The binder covered a patch of a bacterial nucleotidyltransferase domain-containing protein made up of a loop rich in leucine, proline and tryptophan, a neighbouring loop bearing arginines, and the ends of nearby helices. The starting design was a helical minibinder of 69 residues. Nothing was measured at the bench; all structures and all effects on binding were computed.

Target sequence: MKRIEDIDTGLKPQVIAAIRGVLLEYPEIESAILYGSRATGQWRRASDIDLTLTGKSLTYARLCEIDYELDELLLPWKIDLSILHQIKNPELVRRIEIDGVLLYEAHTKDETVTPSVSGNTS

Starting binder sequence: SEESESEEEAERKAKIAELYRRLEELLEEYGAPDALEFIYEEDMDDIEFLEQALKRYREIFERRAAARR

This is the structural model for those sequences.
Amino acid sequence: MKRIEDIDTGLKPQVIAAIRGVLLEYPEIESAILYGSRATGQWRRASDIDLTLTGKSLTYARLCEIDYELDELLLPWKIDLSILHQIKNPELVRRIEIDGVLLYEAHTKDETVTPSVSGNTS
Amino acid sequence: SEESESEEEAERKAKIAELYRRLEELLEEYGAPDALEFIYEEDMDDIEFLEQALKRYREIFERRAAARR
């Protein structure tokens, strides 16, 4: 999947950083995928930000909280937020798979020395 | 003709300035003047974008006020 840095989305770096800053607060989010016109380079200044989240633990209630926090950023664009596994429209899922651009990817920061330890536990 | 063209450009510039003034006033009223930074970095002569931004901020602030009740 392409990365946000490789695509002209029409979004300035501080906008991307602001969105990532919200997403970082939710460990249930494994990744966030930008799609639609901004992912294909066919955006206009007024284009929405179409964003879908991945993560087994994401719920609709959590999605609503994330959406509220993204509204707190007061960006001038609408953010259309969804959970990829809950999208029922197969054409949309296919379009996301083809055109999607990775905006955010969490990694479990096993920053240090707990490599050995619990292999098969939390 | 030529005066027409110059008057259209003046009207366009005036509309853009008015939209920025409205945006500044709205964002300051709701304690969020910093959000203008997102707008200043976009195409400053895009009237469609400025009108949409004004409408979106008004909707956000109205919905947040209603949600708190």

In the starting model, binder helix 4 lay along the target loop from L74 to K78 and reached target R44, R45 and A46, while binder F38 in helix 2 met target Q14 and V15. Each mutant was built on the best design so far, the incumbent, and compared with it.

The edit R64I removed a helix 4 arginine that formed a salt bridge with target E72. The resulting mutant was predicted to be a far tighter binder than the starting design and became the incumbent. I64 made no lasting contact, and binder E41 lost its hydrogen bond to target Q14, but the backbones of binder E37 and I39 gained hydrogen bonds to target K12, and binder Y40 met target L11. The benefit was probably indirect, arising from a change in how the binder sat.

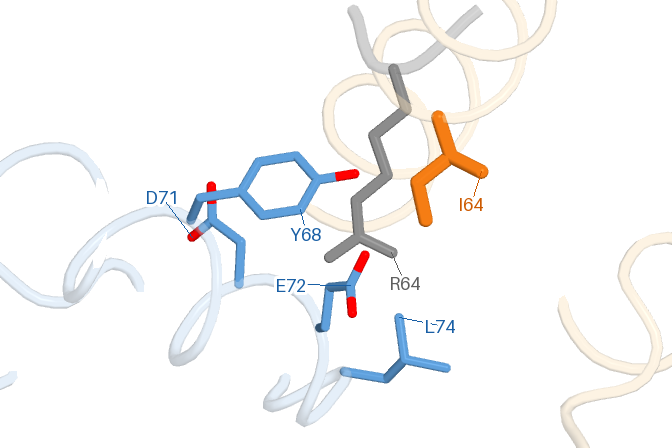
The R64I site with target Y68, D71, E72 and L74, showing the old side chain in gray, the new one in orange and target residues in blue. The close-ups each come from a single predicted structure, whose polar contacts are dashed; the text counts only contacts that most of the models share.

In helix 3, E42N replaced a glutamate that rested against target R45. According to the prediction, this made the binder worse at holding the target. N42 added a hydrogen bond to the backbone of target R45 and a contact with target W77, but the backbone bonds to target K12 disappeared. A negative charge may suit this basic neighbourhood better than extra neutral contacts.

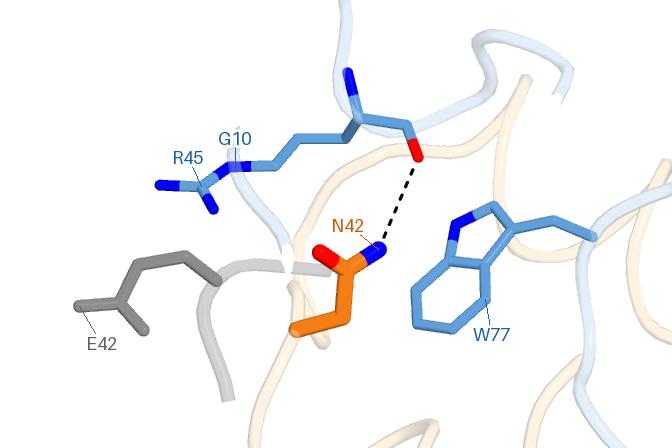
E42N with target G10, R45 and W77, the old binder laid onto the new pose.

I60N put a polar amide in place of a helix 4 isoleucine that leaned on target L74. Compared with the incumbent, it was predicted to reduce affinity sharply. N60 found no stable partner, and the contacts with target L11 and K12 were lost despite gains elsewhere. Asparagine was probably a poor cover for the nonpolar leucine.

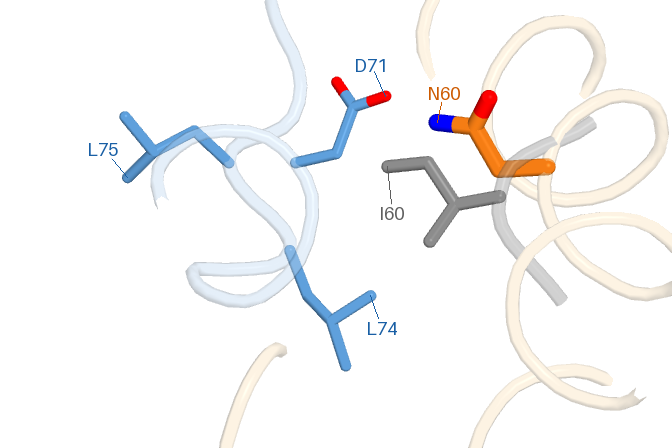
I60N beside target D71, L74 and L75.

A32V, E42Q and Y57E were introduced together. Binder A32, in a loop, had grazed target L74, and binder E42 had touched target R45. Y57, in helix 4, had lain across target L74, L75 and P76 while hydrogen bonding to the L74 backbone. Modelled binding deteriorated greatly, and the binder could not be placed reliably on the target. A charge against that hydrophobic stretch was a plausible cause, although this mutant did not separate the edits.

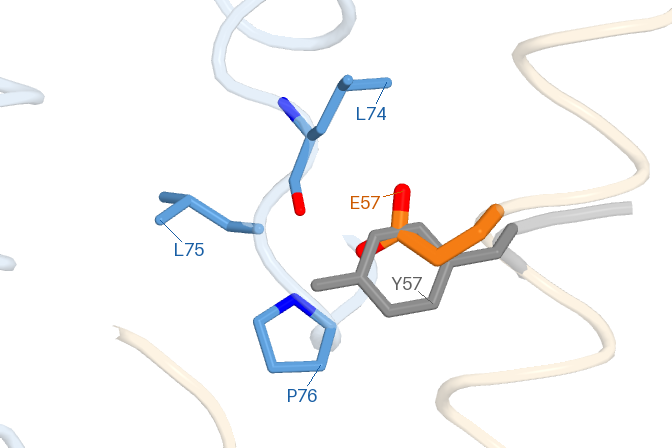
Y57E with target L74, L75 and P76.

Y57K alone exchanged the same tyrosine, with its contacts to target L74, L75 and P76, for a flexible, positively charged side chain. With this edit, the prediction showed much looser binding. Again no dependable arrangement of the complex emerged, suggesting that the site needed a large nonpolar face and tolerated charge poorly.

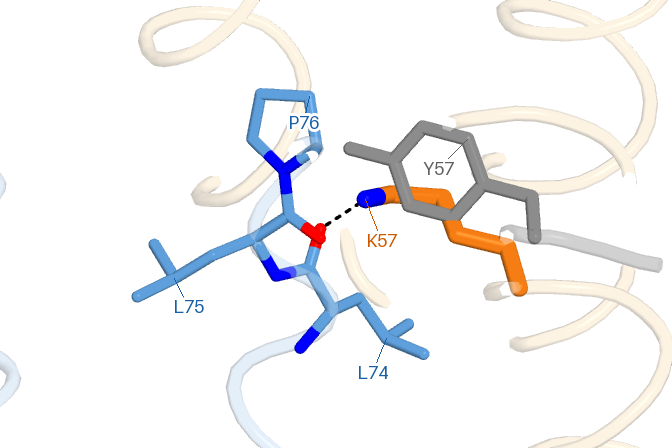
Y57K with target L74, L75 and P76.

R56I altered a helix 4 arginine that formed a salt bridge with target D71, hydrogen bonded to the backbone of target L75 and W77, and lay against target P76, W77 and K78. The mutant was computed to be a looser binder than the incumbent. I56 kept the packing but none of the polar bonds, and the contacts with target L11 and K12 also went. Either loss could have contributed.

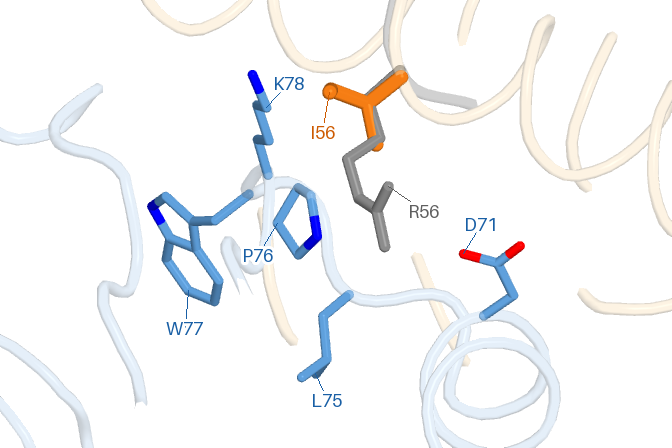
R56I among target D71, L75, P76, W77 and K78.

A53G removed a helix 4 methyl group that only brushed target P76. By prediction, the binder was no better or worse at holding the target, and the edit was not retained. G53 stayed in equally marginal contact with the proline, so the methyl group apparently contributed little.

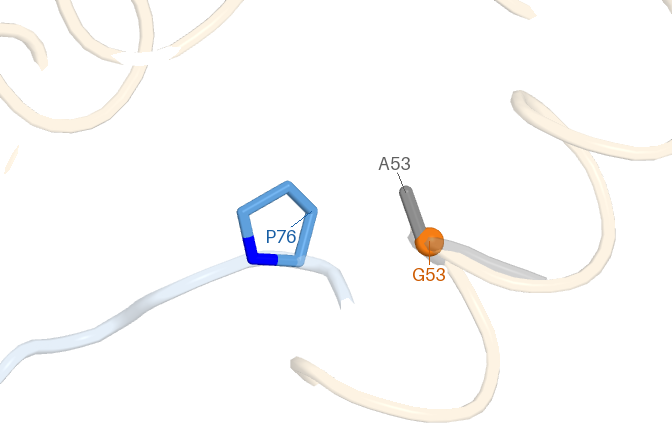
A53G next to target P76.

E48Q neutralised a helix 4 glutamate that paired with target R44 and touched target A46. Relative to the incumbent, it was expected to reduce affinity greatly. Q48 still met the alanine, but the salt bridge was gone, as were the binder's contacts with target L11 and K12. Because glutamine is nearly the same shape as glutamate, the missing charge was the likely cause.

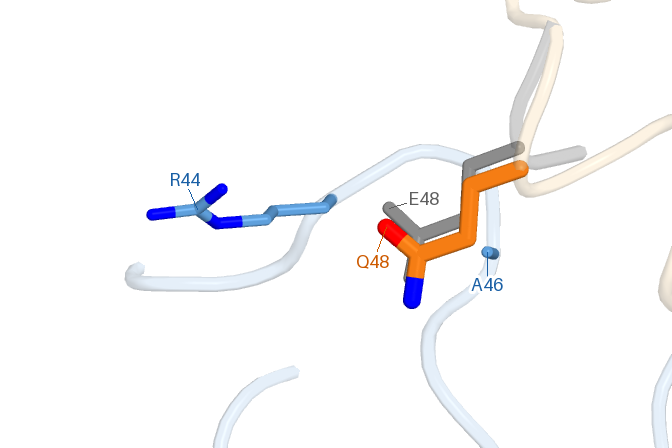
E48Q with target R44 and A46.

Another mutant combined A35V, F38R and R56I. In helix 2, A35 had skimmed target L74 and F38 had nestled against target Q14, V15, A18 and L75, while binder R56 had bridged target D71 and the L75 to K78 stretch. Predicted binding deteriorated. V35 now pressed on target L74, but R38 traded the ring's packing for a hydrogen bond to the backbone of target L73, and I56 again made no polar bonds. Since R56I was unfavourable alone, the effect of the other edits remained unclear.

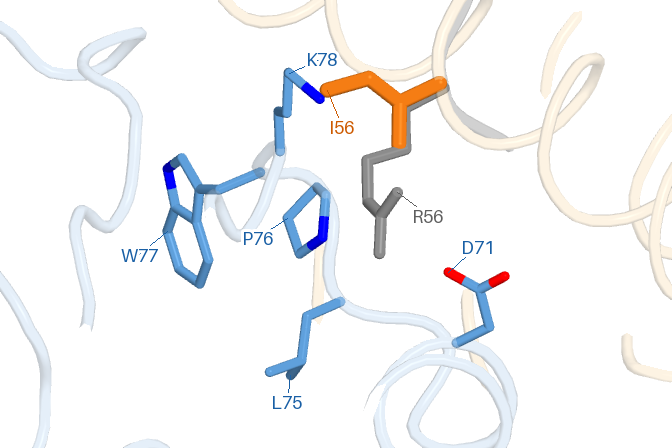
The R56I edit of this mutant with target D71, L75, P76, W77 and K78.

F49Y added a hydroxyl to a helix 4 ring seated against target R45, P76 and W77. Once it was introduced, the model showed much looser binding. Y49 kept these neighbours and added target A46, so the local contacts did not explain the result. Binder F38 left target A18 and the backbone bonds to target K12 were lost, hinting that making room for the hydroxyl shifted the binder.

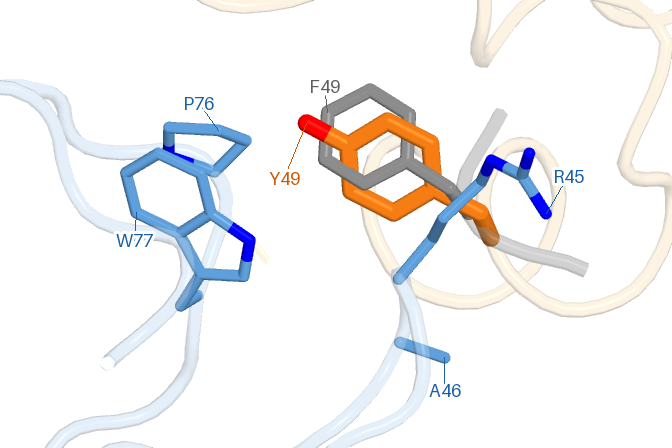
F49Y with target R45, A46, P76 and W77.

F38Y, A53V and R56E together changed the ring against target Q14, V15, A18 and L75, the alanine near target P76, and the arginine paired with target D71. The mutant was predicted to bind about as tightly as the incumbent and was not carried forward. Y38 kept the ring's contacts, V53 met the proline more fully, and E56 touched only target P76 and K78. Binder R68 gained a salt bridge to target E72, while binder E48 lost its own to target R44. Gains may have offset losses; evidently neither R56 nor the E48 bridge was indispensable in this setting.

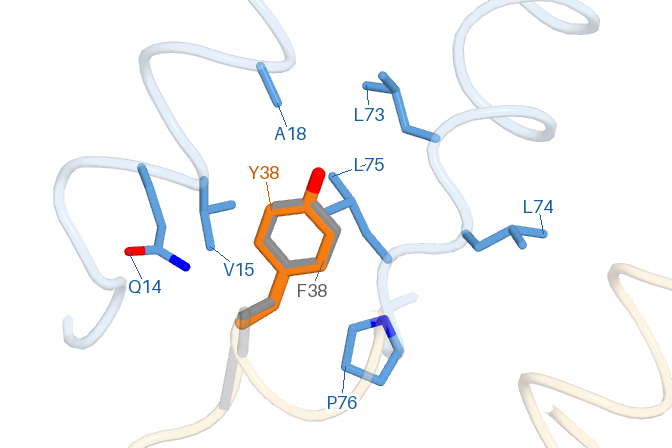
F38Y with target Q14, V15, A18 and L73 through P76.

E48L placed a hydrophobic side chain where the glutamate had engaged target R44 and A46. According to the model, this left the binder worse at holding the target. L48 had no salt bridge and scarcely reached the alanine. As with E48Q, the lost charge probably mattered, and the penalty may have been smaller because the contacts with target L11 and K12 survived.

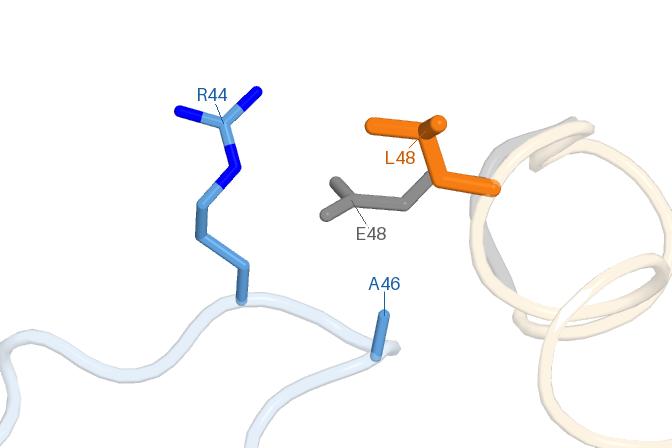
E48L with target R44 and A46.

E42V swapped the helix 3 glutamate beside target R45 for a short, branched side chain. Against the incumbent, it was predicted to lower affinity steeply. V42 touched target R45 and W77, but binder F38 slid from target Q14 and A18 toward target L74 and P76, and binder E37 lost its bond to target K12. The resemblance to E42N suggested that the glutamate helped to keep helix 2 in place.

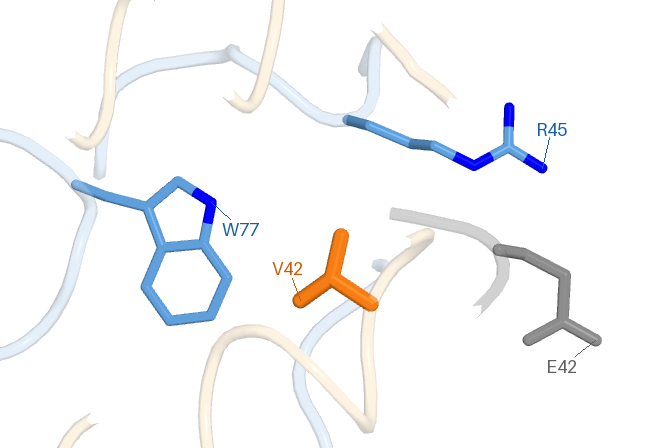
E42V with target R45 and W77, the old binder laid onto the new pose.

E37Y changed a helix 2 residue whose backbone hydrogen bonded to target K12 and Q14. Computed binding remained comparable, and the incumbent stood. Y37 made the same bonds, presumably because main-chain contacts depended little on the side chain.

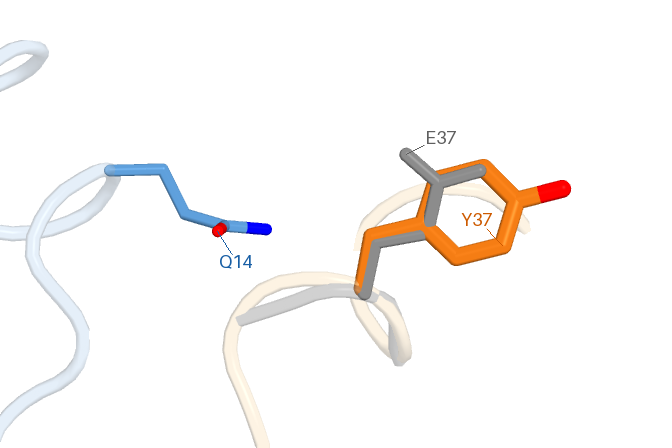
E37Y near target Q14.

Y30N, Q52K and Y57F were made together. Y30, in helix 1, had no persistent target contact; Q52, in helix 4, had touched target A46 and hydrogen bonded to the backbone of target P76; and binder Y57 had covered target L74 to P76 and bonded to the L74 backbone. With these edits the prediction showed tighter binding, and the mutant became the incumbent. K52 formed a salt bridge with target D48 and a hydrogen bond to the backbone of target A46. F57 kept the ring's packing without the hydrogen bond, and N30 stayed out of the interface. The new charge pair was a plausible source of the gain, but none of the edits was tested alone.

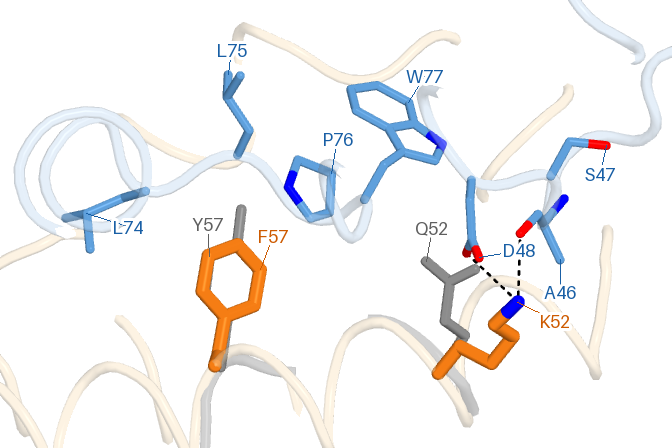
Y57F and Q52K with target A46, S47, D48 and L74 through W77.

F57E replaced the new phenylalanine, which lay over target L74, L75 and P76, with an acidic residue. The result was modelled as a far looser binder than the incumbent. E57 held on to target L74 alone. Taken with the earlier edits at this position, this implied that the aromatic ring mattered more than the tyrosine hydroxyl.

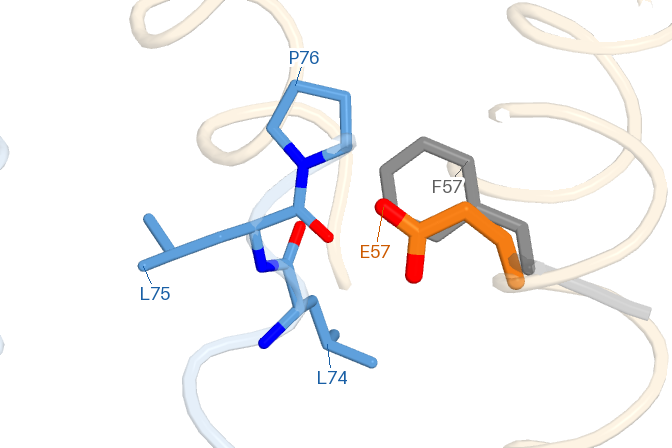
F57E with target L74, L75 and P76.

The best design overall carried Y30N, Q52K, Y57F and R64I. It was predicted to bind far more tightly than the starting design, with a confidently modelled interface.

Final binder sequence: SEESESEEEAERKAKIAELYRRLEELLEENGAPDALEFIYEEDMDDIEFLEKALKRFREIFERIAAARR

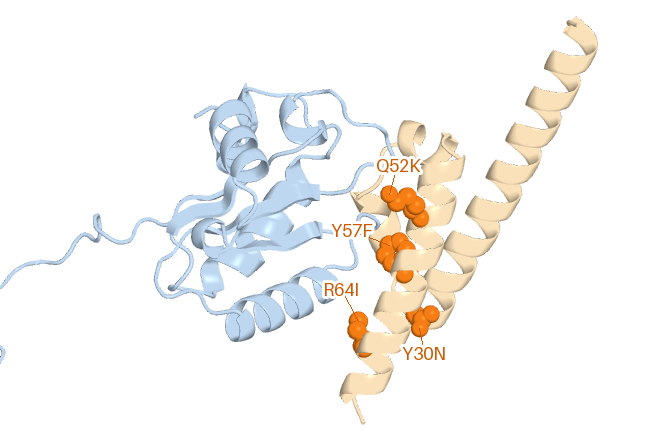
The whole final complex, with the target in pale blue, the binder in pale orange and the side chains that differ from the start as orange spheres.

The predictions favoured a binder that covered target L74 to W77 with nonpolar side chains: an aromatic ring at 57, phenylalanine rather than tyrosine at 49, and isoleucine rather than asparagine at 60. At binder position 38, either ring maintained contact with target V15 and A18. Around this core they favoured complementary charges, with binder E48 facing target R44, binder E42 near target R45 and, less certainly, binder R56 and K52 facing target D71 and D48. Not every salt bridge helped, since isoleucine was preferred to arginine at 64. The edits to avoid were a charge at 57, neutral replacements at 42 or 48, and isoleucine at 56. Added local contacts were an unreliable guide, particularly when the binder's backbone lost its hydrogen bonds to target K12.